# Shaping an antibody interface against an HMA domain

The target is a heavy-metal-associated (HMA) domain-containing protein from the Microgenomates group; the sequence may cover just one domain.

Target: MTTIIKLSNLTCPACQKVTQNRIGKISGVTEVKVDLVSGKAEINAGRVINNEEVTAALQGTPYQIV

The binder is an antibody Fv, numbered sequentially along each chain. Its residues are labelled heavy or light, and unlabelled residues are the target's.

Starting design: VH: QVQLVQSGAEVKKPGSSVKVSCKASGGSIRNLLLSWVRQAPGQGLEWMGWIIPILDVPNYAQKFQGRVIITADESSNTAYMELNSLKSEDTAVYYCAKQSHILQGLIITIDTGRFDIWGQGTMVTVSS VL: DIVLTQTPLSLPVSLGDQASISCRSSQSLLDSDGNNSLHWYLQKPGQSPKLLIYKASNRASGVPDRFSGSGSGTDFTLKISRVEAEDLGVYFCSQRFSPDLYTFGAGTKLELK

Backbone model:
């Protein structure tokens, strides 16, 4: 399964790495691809990833689902 | 159930562009995941890209990156596919198709990526 | 990239025959959930494709039970137990292993002898 979201405030390559690393720690996630230009994040997992999980993974960062 | 109705056939010269429309009815285009797929005469199907109108995010097949622009206009409930720098090899029937997906507000999940609703197709002929 | 190879490319039949169509993938389509992202479509002459089978073996809504899909990983089969006239056309397999990669088989034309 692939979950697709759009993230705010992705302004630099470091932002890409932080968001990929944080979301990648969600249980069951196997791969995360973040595109800085579009703000798209593609989250590969064996299940549906919900809003609360992504929000919790990004807690304390400026990045939000938009 | 959503239905997809496409614009009419077009004849184009090499080097020009074509813009095909795909109007949704029976539901809002905003909540769809729409793909564009083409079929050259007597040949198989080739995926070109998709758009998620609610996110305003297109995604393009590598082969078409730089030549294709996929957009959606929620006010007219219509998606568009524009293909630039046309060549004779681009002669095909162009389909819009709804992909299966799960929508949770602004989160879209694709479990299998099957195309469950297809437009009727638009013939684009590129000839000199 | 994932290549889907269909055999045969043409399958002449008589009405009432059993038909079998093969689709082979260059890579495994089995995901970590045990699901195969392999789908079958029928395109009748002059029409757009129509979904028949999804996830290798699940019939789409309204598809008769004479259609069955089987297989896992790289080798997949579509069977028609008793061919009817409305079943004639071109059958395509398709795959989506990632959101950036969708491919189709070349098609198998089911036609009368």
């Amino acid at each position: 399964m692939t979950t697709i979201i759009k993230l705010s405030n992705l302004t630099c390559p470091a932002c890409q790495k932080v968001t990929q690393n944080r979301i990648g720690k969600i249980s069951g996630v196997t791969e995360v691809k973040v595109d800085l230009v579009s703000g798209k994040a593609e989250i590969n997992a064996g299940r549906v990833i919900n809003n609360e999980e992504v929000t919790a993974a990004l807690q304390g960062t400026p990045y939000q689902i938009v | 159930q959503v239905q997809l109705v496409q614009s009419g056939a077009e004849v184009k010269k090499p080097g020009s562009s074509v813009k095909v429309s795909c109007k949704a009815s029976g539901g809002s285009i905003r909540n769809l995941l729409l793909s564009w797929v083409r079929q050259a005469p007597g040949q198989g199907l080739e995926w070109m890209g998709w758009i998620i109108p609610i996110l305003d995010v297109p995604n393009y097949a590598q082969k078409f990156q730089g030549r294709v622009i996929i957009t959606a206009d929620e006010s007219s409930n219509t998606a568009y596919m524009e293909l630039n720098s046309l060549k004779s090899e681009d002669t095909a029937v162009y389909y819009c198709a709804k992909q299966s997906h799960i929508l949770q507000g602004l989160i879209i999940t694709i479990d299998t990526g099957r195309f469950d609703i297809w437009g009727q197709g638009t013939m684009v002929t590129v000839s000199s | 990239d994932i290549v889907l190879t269909q055999t045969p490319l043409s399958l002449p039949v008589s009405l009432g025959d059993q038909a079998s169509i093969s689709c082979r993938s260059s890579q495994s389509l089995l995901d970590s959930d045990g699901n195969n992202s392999l789908h079958w479509y029928l395109q009748k002459p002059g029409q757009s494709p129509k979904l028949l089978i999804y996830k290798a073996s699940n019939r789409a809504s309204g598809v008769p039970d004479r259609f069955s899909g089987s297989g896992s990983g790289t080798d997949f089969t579509l069977k028609i137990s008793r061919v009817e006239a409305e079943d004639l056309g071109v059958y395509f397999c398709s795959q989506r292993f990632s959101p950036d990669l969708y491919t189709f088989g070349a098609g198998t034309k089911l036609e009368l002898k």

The site comprises the N-terminal strand M1–K6, strand residues K40 and E42, loop residues V48–N50, I65 and V66, and helical N51. All structures here, and all judgments of whether binding rises, falls or holds, are computed rather than measured. Each mutant is built on and compared with the incumbent, the best design so far.

## 1. Heavy T109→Q

Heavy T109, in CDR-H3, lies against M1 and V48 and hydrogen-bonds to T3. Following this mutation, the complex shows severely impaired predicted binding, and the mutant is dropped. No reliable bound structure emerges. Glutamine is polar too, but probably too long for the space threonine fills.

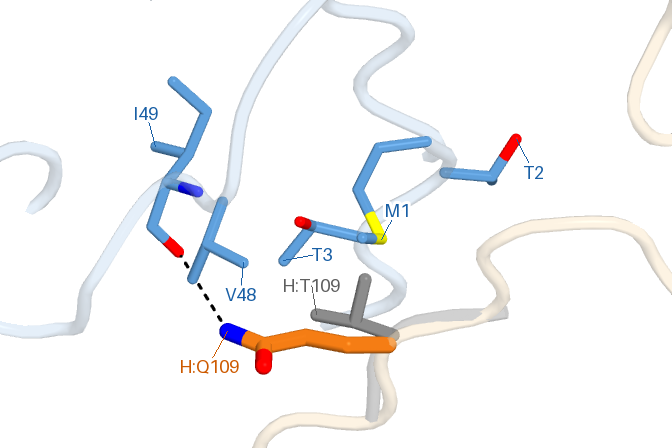
Heavy T109→Q near M1, T3 and V48, with the old side chain gray, the new one orange and target residues blue. Here and below, any dashes link polar atoms that lie close in one sampled model; the text goes by what most predictions agree on, which may be fewer bonds.

## 2. Light P99→A

Light P99, in CDR-L3, rests on T2 and E42. The model indicates improved binding, and this mutant becomes the incumbent. Alanine keeps the T2 contact and gives up E42. Removing the proline ring may relieve crowding or let the loop relax.

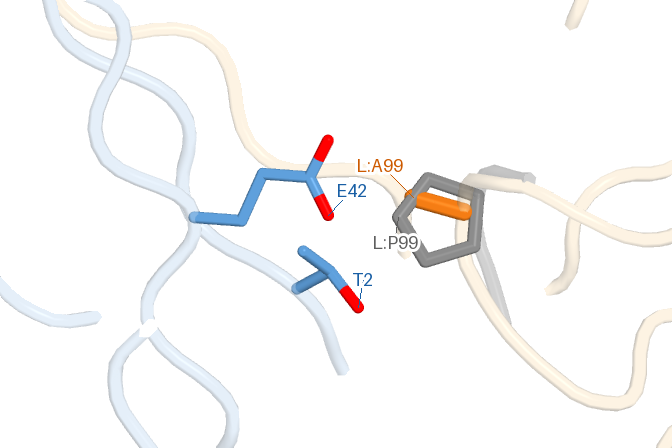
Light P99→A beside T2 and E42.

## 3. Heavy D111→T + light R96→F

Heavy D111 grazes M1 from CDR-H3, while light R96 hydrogen-bonds to T2 from CDR-L3. No appreciable effect on affinity is expected, so the incumbent stays. Threonine lies more fully against M1, and phenylalanine only brushes T2. Either the changes offset each other or neither contact matters much.

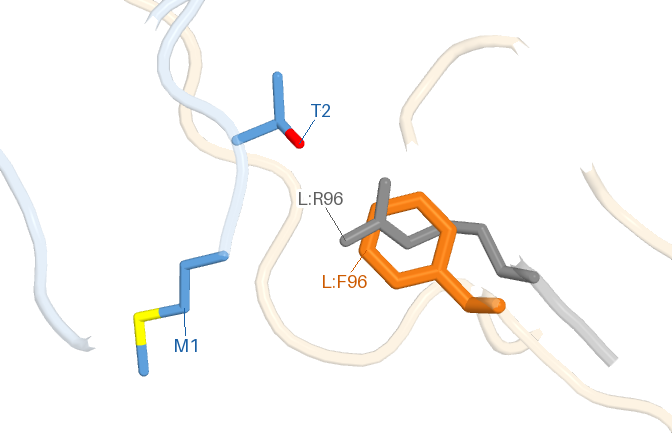
Light R96→F near M1 and T2.

## 4. Heavy I110→L + light A99→V

Heavy I110, in CDR-H3, pairs backbone to backbone with T2 and touches I4; light A99 touches T2. Judged against the incumbent, the pair confers greatly diminished predicted binding and is discarded. Both new residues keep those contacts, but light R96 loses its hydrogen bond to T2, and light D100 its salt bridge with K33. Altered branching or added bulk may displace CDR-L3, though neither mutation is isolated.

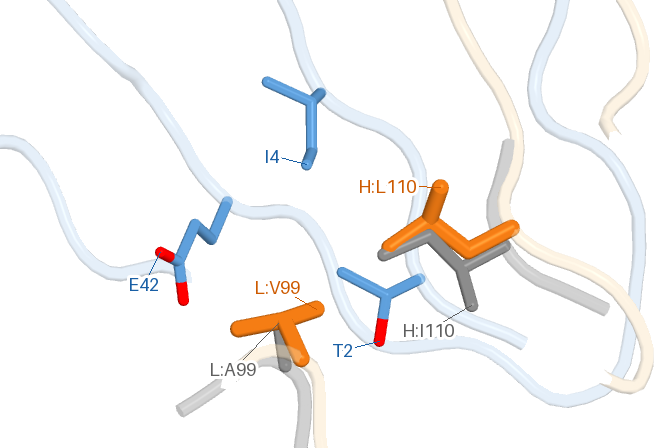
Heavy I110→L + light A99→V around T2, I4 and E42.

## 5. Light R96→D + light D100→L

Light R96 bonds to T2. Its CDR-L3 neighbour, light D100, forms a salt bridge with K33 but sits near the like-charged E42. Predicted affinity after these mutations stands below that of the incumbent, which is retained. Leucine settles against E42, aspartate makes no lasting contact, and heavy I110 slips off I4. Removing the repulsion apparently does not repay the other changes.

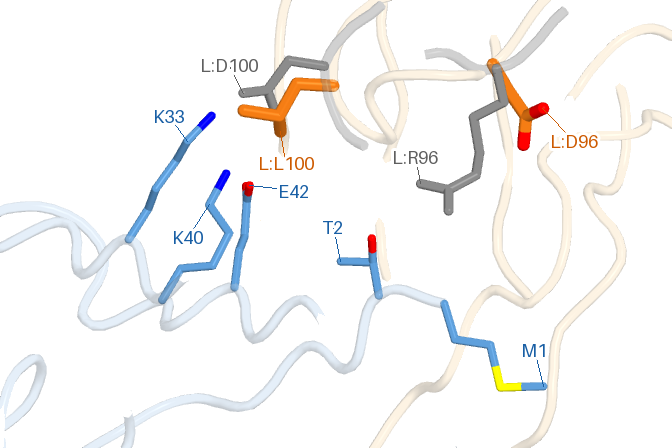
Light R96→D + light D100→L near T2, K33 and E42.

## 6. Light R96→S + light D100→E

The same residues change, again starting from their bonds to T2 and K33. Modeling suggests that the binder roughly retains its affinity, and the incumbent stays. Serine has no steady contact, while glutamate loses the salt bridge and remains near E42. Both bonds therefore seem dispensable, so their loss alone is unlikely to explain mutant 5.

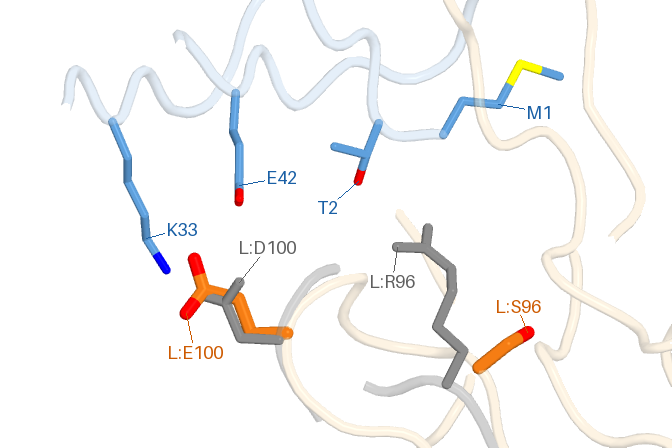
Light R96→S + light D100→E near T2, K33 and E42.

## 7. Heavy I52→L + heavy I110→V

Heavy I52, in CDR-H2, and heavy I110 both touch I4, and the latter pairs with the T2 backbone. Following these mutations, predicted binding is badly impaired, and the mutant is set aside. It yields no dependable pose. Both substitutions preserve hydrophobicity, so exact shape around I4 may matter, though either could be responsible.

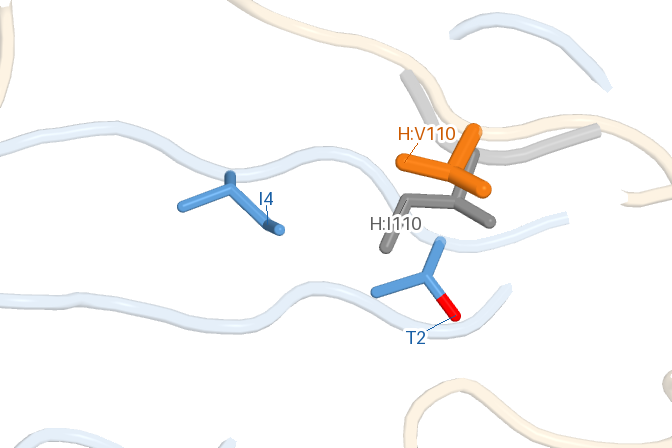
Heavy I110→V beside T2 and I4.

## 8. Heavy T109→A + heavy I110→H

These adjacent residues hold the target's M1–I4 stretch and V48. The model points to much weaker binding, and the incumbent remains. The mutant cannot be placed confidently on the target. Alanine lacks the hydroxyl that bonds to T3, and histidine brings a polar ring toward I4; either could unsettle the backbone pairing.

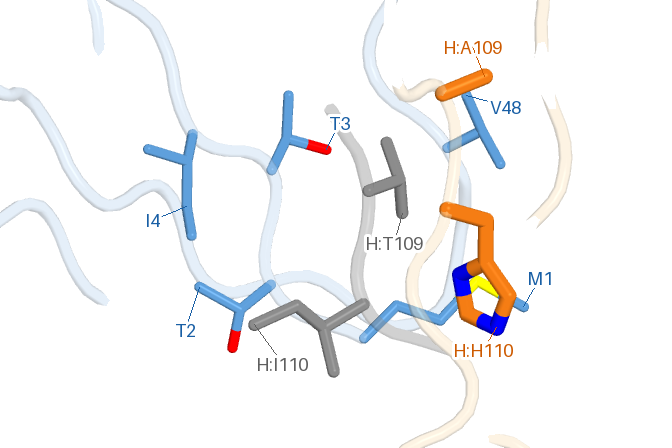
Heavy T109→A + heavy I110→H, laid onto the earlier design's pose, near M1–I4 and V48.

## 9. Heavy P58→E + heavy I102→S

Heavy P58, in CDR-H2, skims K40, and heavy I102, in CDR-H3, skims V48. The expected effect on affinity is negligible, and the pair is not kept. Heavy E58 makes a backbone hydrogen bond to K40, heavy N59 gains a bond to E42, and serine has no steady partner. Meanwhile heavy T109 loses M1 and T3, and light A99 loses T2, so gains and losses plausibly cancel.

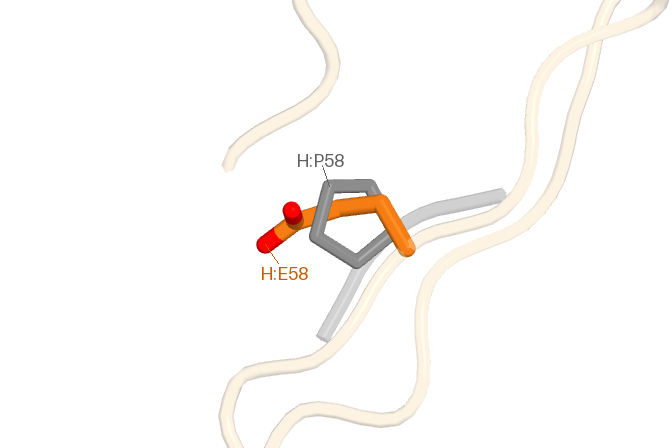
Heavy P58→E, with no target residue close enough to be drawn.

## 10. Heavy P58→T + heavy I107→V

Heavy P58 grazes K40, while heavy I107, in CDR-H3, lies against I5, N51 and I65. Judged against the incumbent, the pair confers improved predicted binding, and both mutations are carried forward.

Heavy T58 bonds to K40 through the backbone, and heavy N59 again reaches E42. Valine keeps I5 and N51 but releases I65. Heavy I110 also loses I4, light A99 loses T2, and light D100 loses K33. Unlike in mutant 9, heavy T109 holds its contacts, which may let the CDR-H2 gains tell, although valine could also contribute.

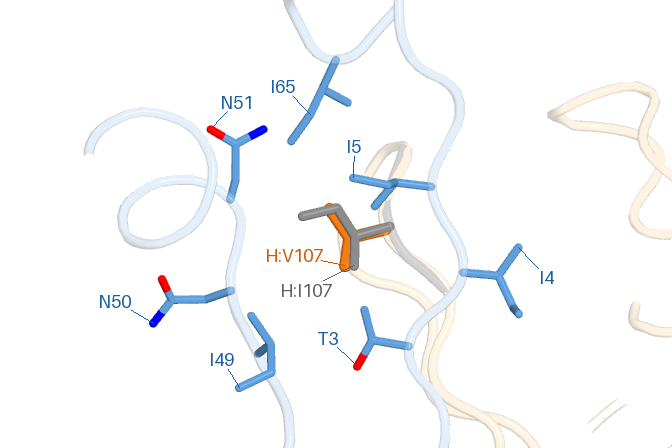
Heavy I107→V near I5, N51 and I65.

## 11. Heavy N59→H + heavy Q104→R

Heavy N59, in CDR-H2, hydrogen-bonds to K40 and E42; heavy Q104, in CDR-H3, just reaches V48. Computed affinity falls below that of the incumbent, which stays. Histidine bonds only to K40, and arginine finds no steady partner. The peripheral effects are mixed: the I4, T2 and K33 contacts lost in mutant 10 return, while heavy T109 leaves V48 and light D33 leaves G46. Losing E42 or V48 may account for the decline.

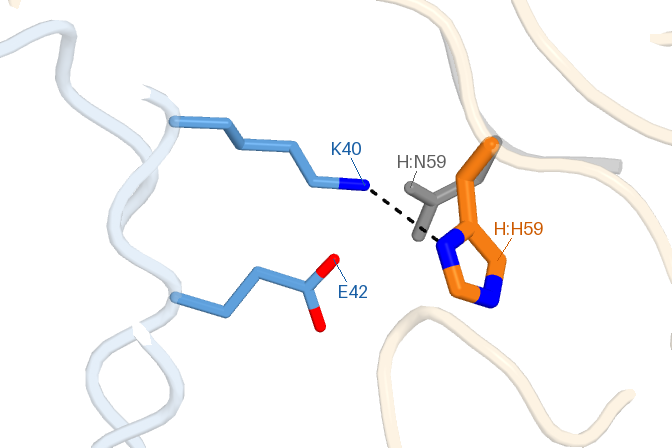
Heavy N59→H beside K40 and E42.

## 12. Light L29→P + light L38→Y

Neither of these CDR-L1 leucines touches the target consistently. Modeling suggests that the binder gains affinity, and this mutant becomes the incumbent. The new residues make no steady contact either, and light D33 loses G46. The contacts do not explain the gain; an indirect effect on loop shape is possible.

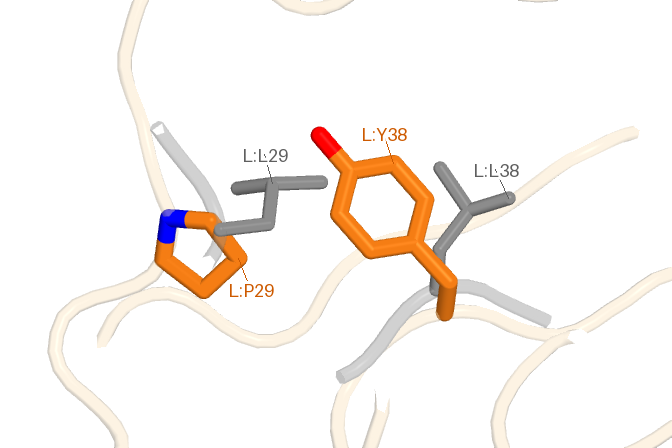
Light L29→P + light L38→Y, with no target residue close enough to be drawn.

## 13. Heavy D111→E + light S32→R

Heavy D111 brushes M1, and light S32, in CDR-L1, has no regular target contact. Following these mutations, predicted binding is essentially unchanged, and neither is kept. Glutamate lies against M1, while arginine stays unengaged. As in mutant 3, closer contact with M1 from here seems to add little.

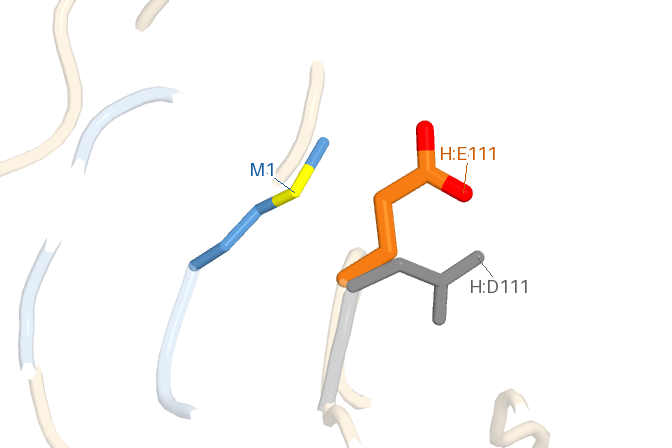
Heavy D111→E beside M1.

## 14. Heavy I110→T

In the incumbent, heavy I110 pairs with the T2 backbone but no longer touches I4 steadily. The model indicates impaired binding, so isoleucine stays. Threonine preserves the pairing, and light D100 regains K33, so the contacts offer no explanation. Threonine is also β-branched but smaller and polar, suggesting that isoleucine's hydrophobic bulk helps support the loop.

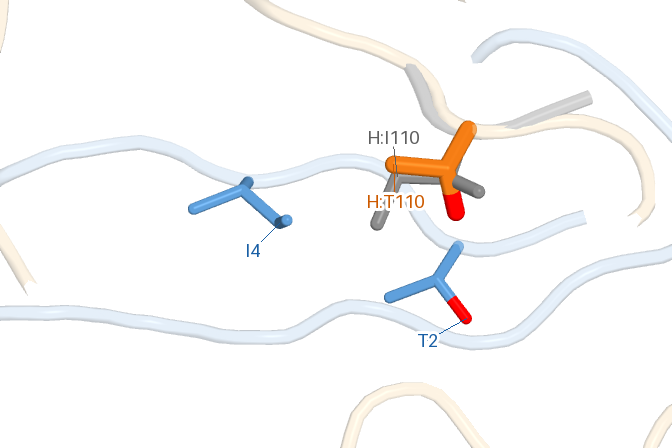
Heavy I110→T near T2 and I4.

## 15. Heavy V57→F + heavy V107→L

Heavy V57, in CDR-H2, rests on K6 and K40, and heavy V107 on I5 and N51. Little effect on affinity is expected, and the incumbent stands. Phenylalanine extends to I4 and S38, and leucine to T3, N50 and I65. Heavy Q104 gains N50 and heavy I110 regains I4, but heavy T58 loses its bond to K40 and heavy T109 leaves V48. The broader packing seems to be offset by these losses.

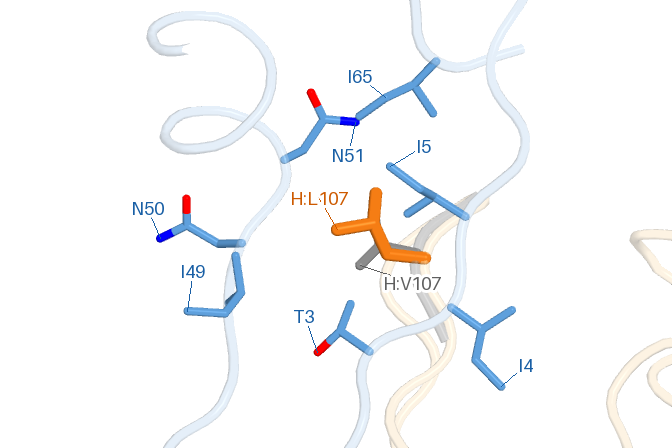
Heavy V107→L near T3, I5, N50, N51 and I65.

## The final design

Mutant 12 is the best overall. It carries heavy P58→T + heavy I107→V + light L29→P + light L38→Y + light P99→A, and is predicted to bind far better than the starting design, with a confidently modelled interface.

Final design: VH: QVQLVQSGAEVKKPGSSVKVSCKASGGSIRNLLLSWVRQAPGQGLEWMGWIIPILDVTNYAQKFQGRVIITADESSNTAYMELNSLKSEDTAVYYCAKQSHILQGLVITIDTGRFDIWGQGTMVTVSS VL: DIVLTQTPLSLPVSLGDQASISCRSSQSPLDSDGNNSYHWYLQKPGQSPKLLIYKASNRASGVPDRFSGSGSGTDFTLKISRVEAEDLGVYFCSQRFSADLYTFGAGTKLELK

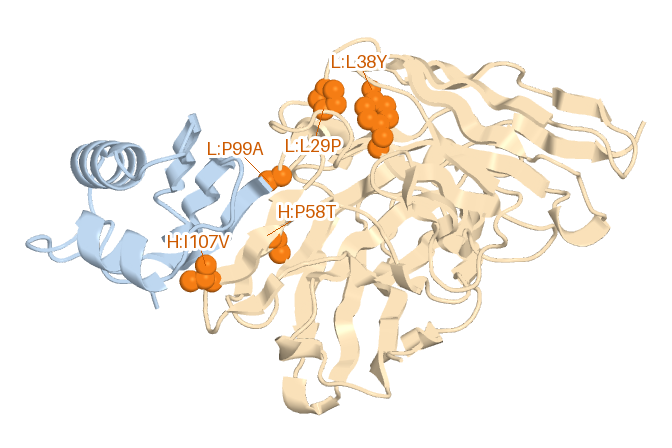
The final complex, with the target pale blue, the binder pale orange and side chains that differ from the start as orange spheres.

## What this target wants from a binder

The predictions favor a CDR-H3 that pairs with the target's N-terminal strand, heavy I108 with I4 and heavy I110 with T2. Between them, heavy T109 supplies a compact side chain against M1 and V48 and a hydrogen bond to T3. Every mutant altering heavy T109 or heavy I110 fares worse, although only T109→Q and I110→T are isolated.

Around this core, the modelled interface uses hydrophobic side chains: heavy W50, I52 and L55 on I4, heavy L106 on V66, and heavy V107 on I5 and N51. K40 and E42 take polar partners, namely the heavy T58 backbone and heavy N59. Near T2, the small light A99 is preferred to proline, while light R96 appears replaceable. Light P29 and Y38 are favored as a pair, without steady target contact.

The predictions argue against lengthening heavy T109, making heavy I110 polar, or assuming that similar hydrophobic residues are interchangeable around I4. Extra contact with M1 from heavy position 111, or extra bulk at heavy positions 57 and 107, brings no expected gain in the combinations tried.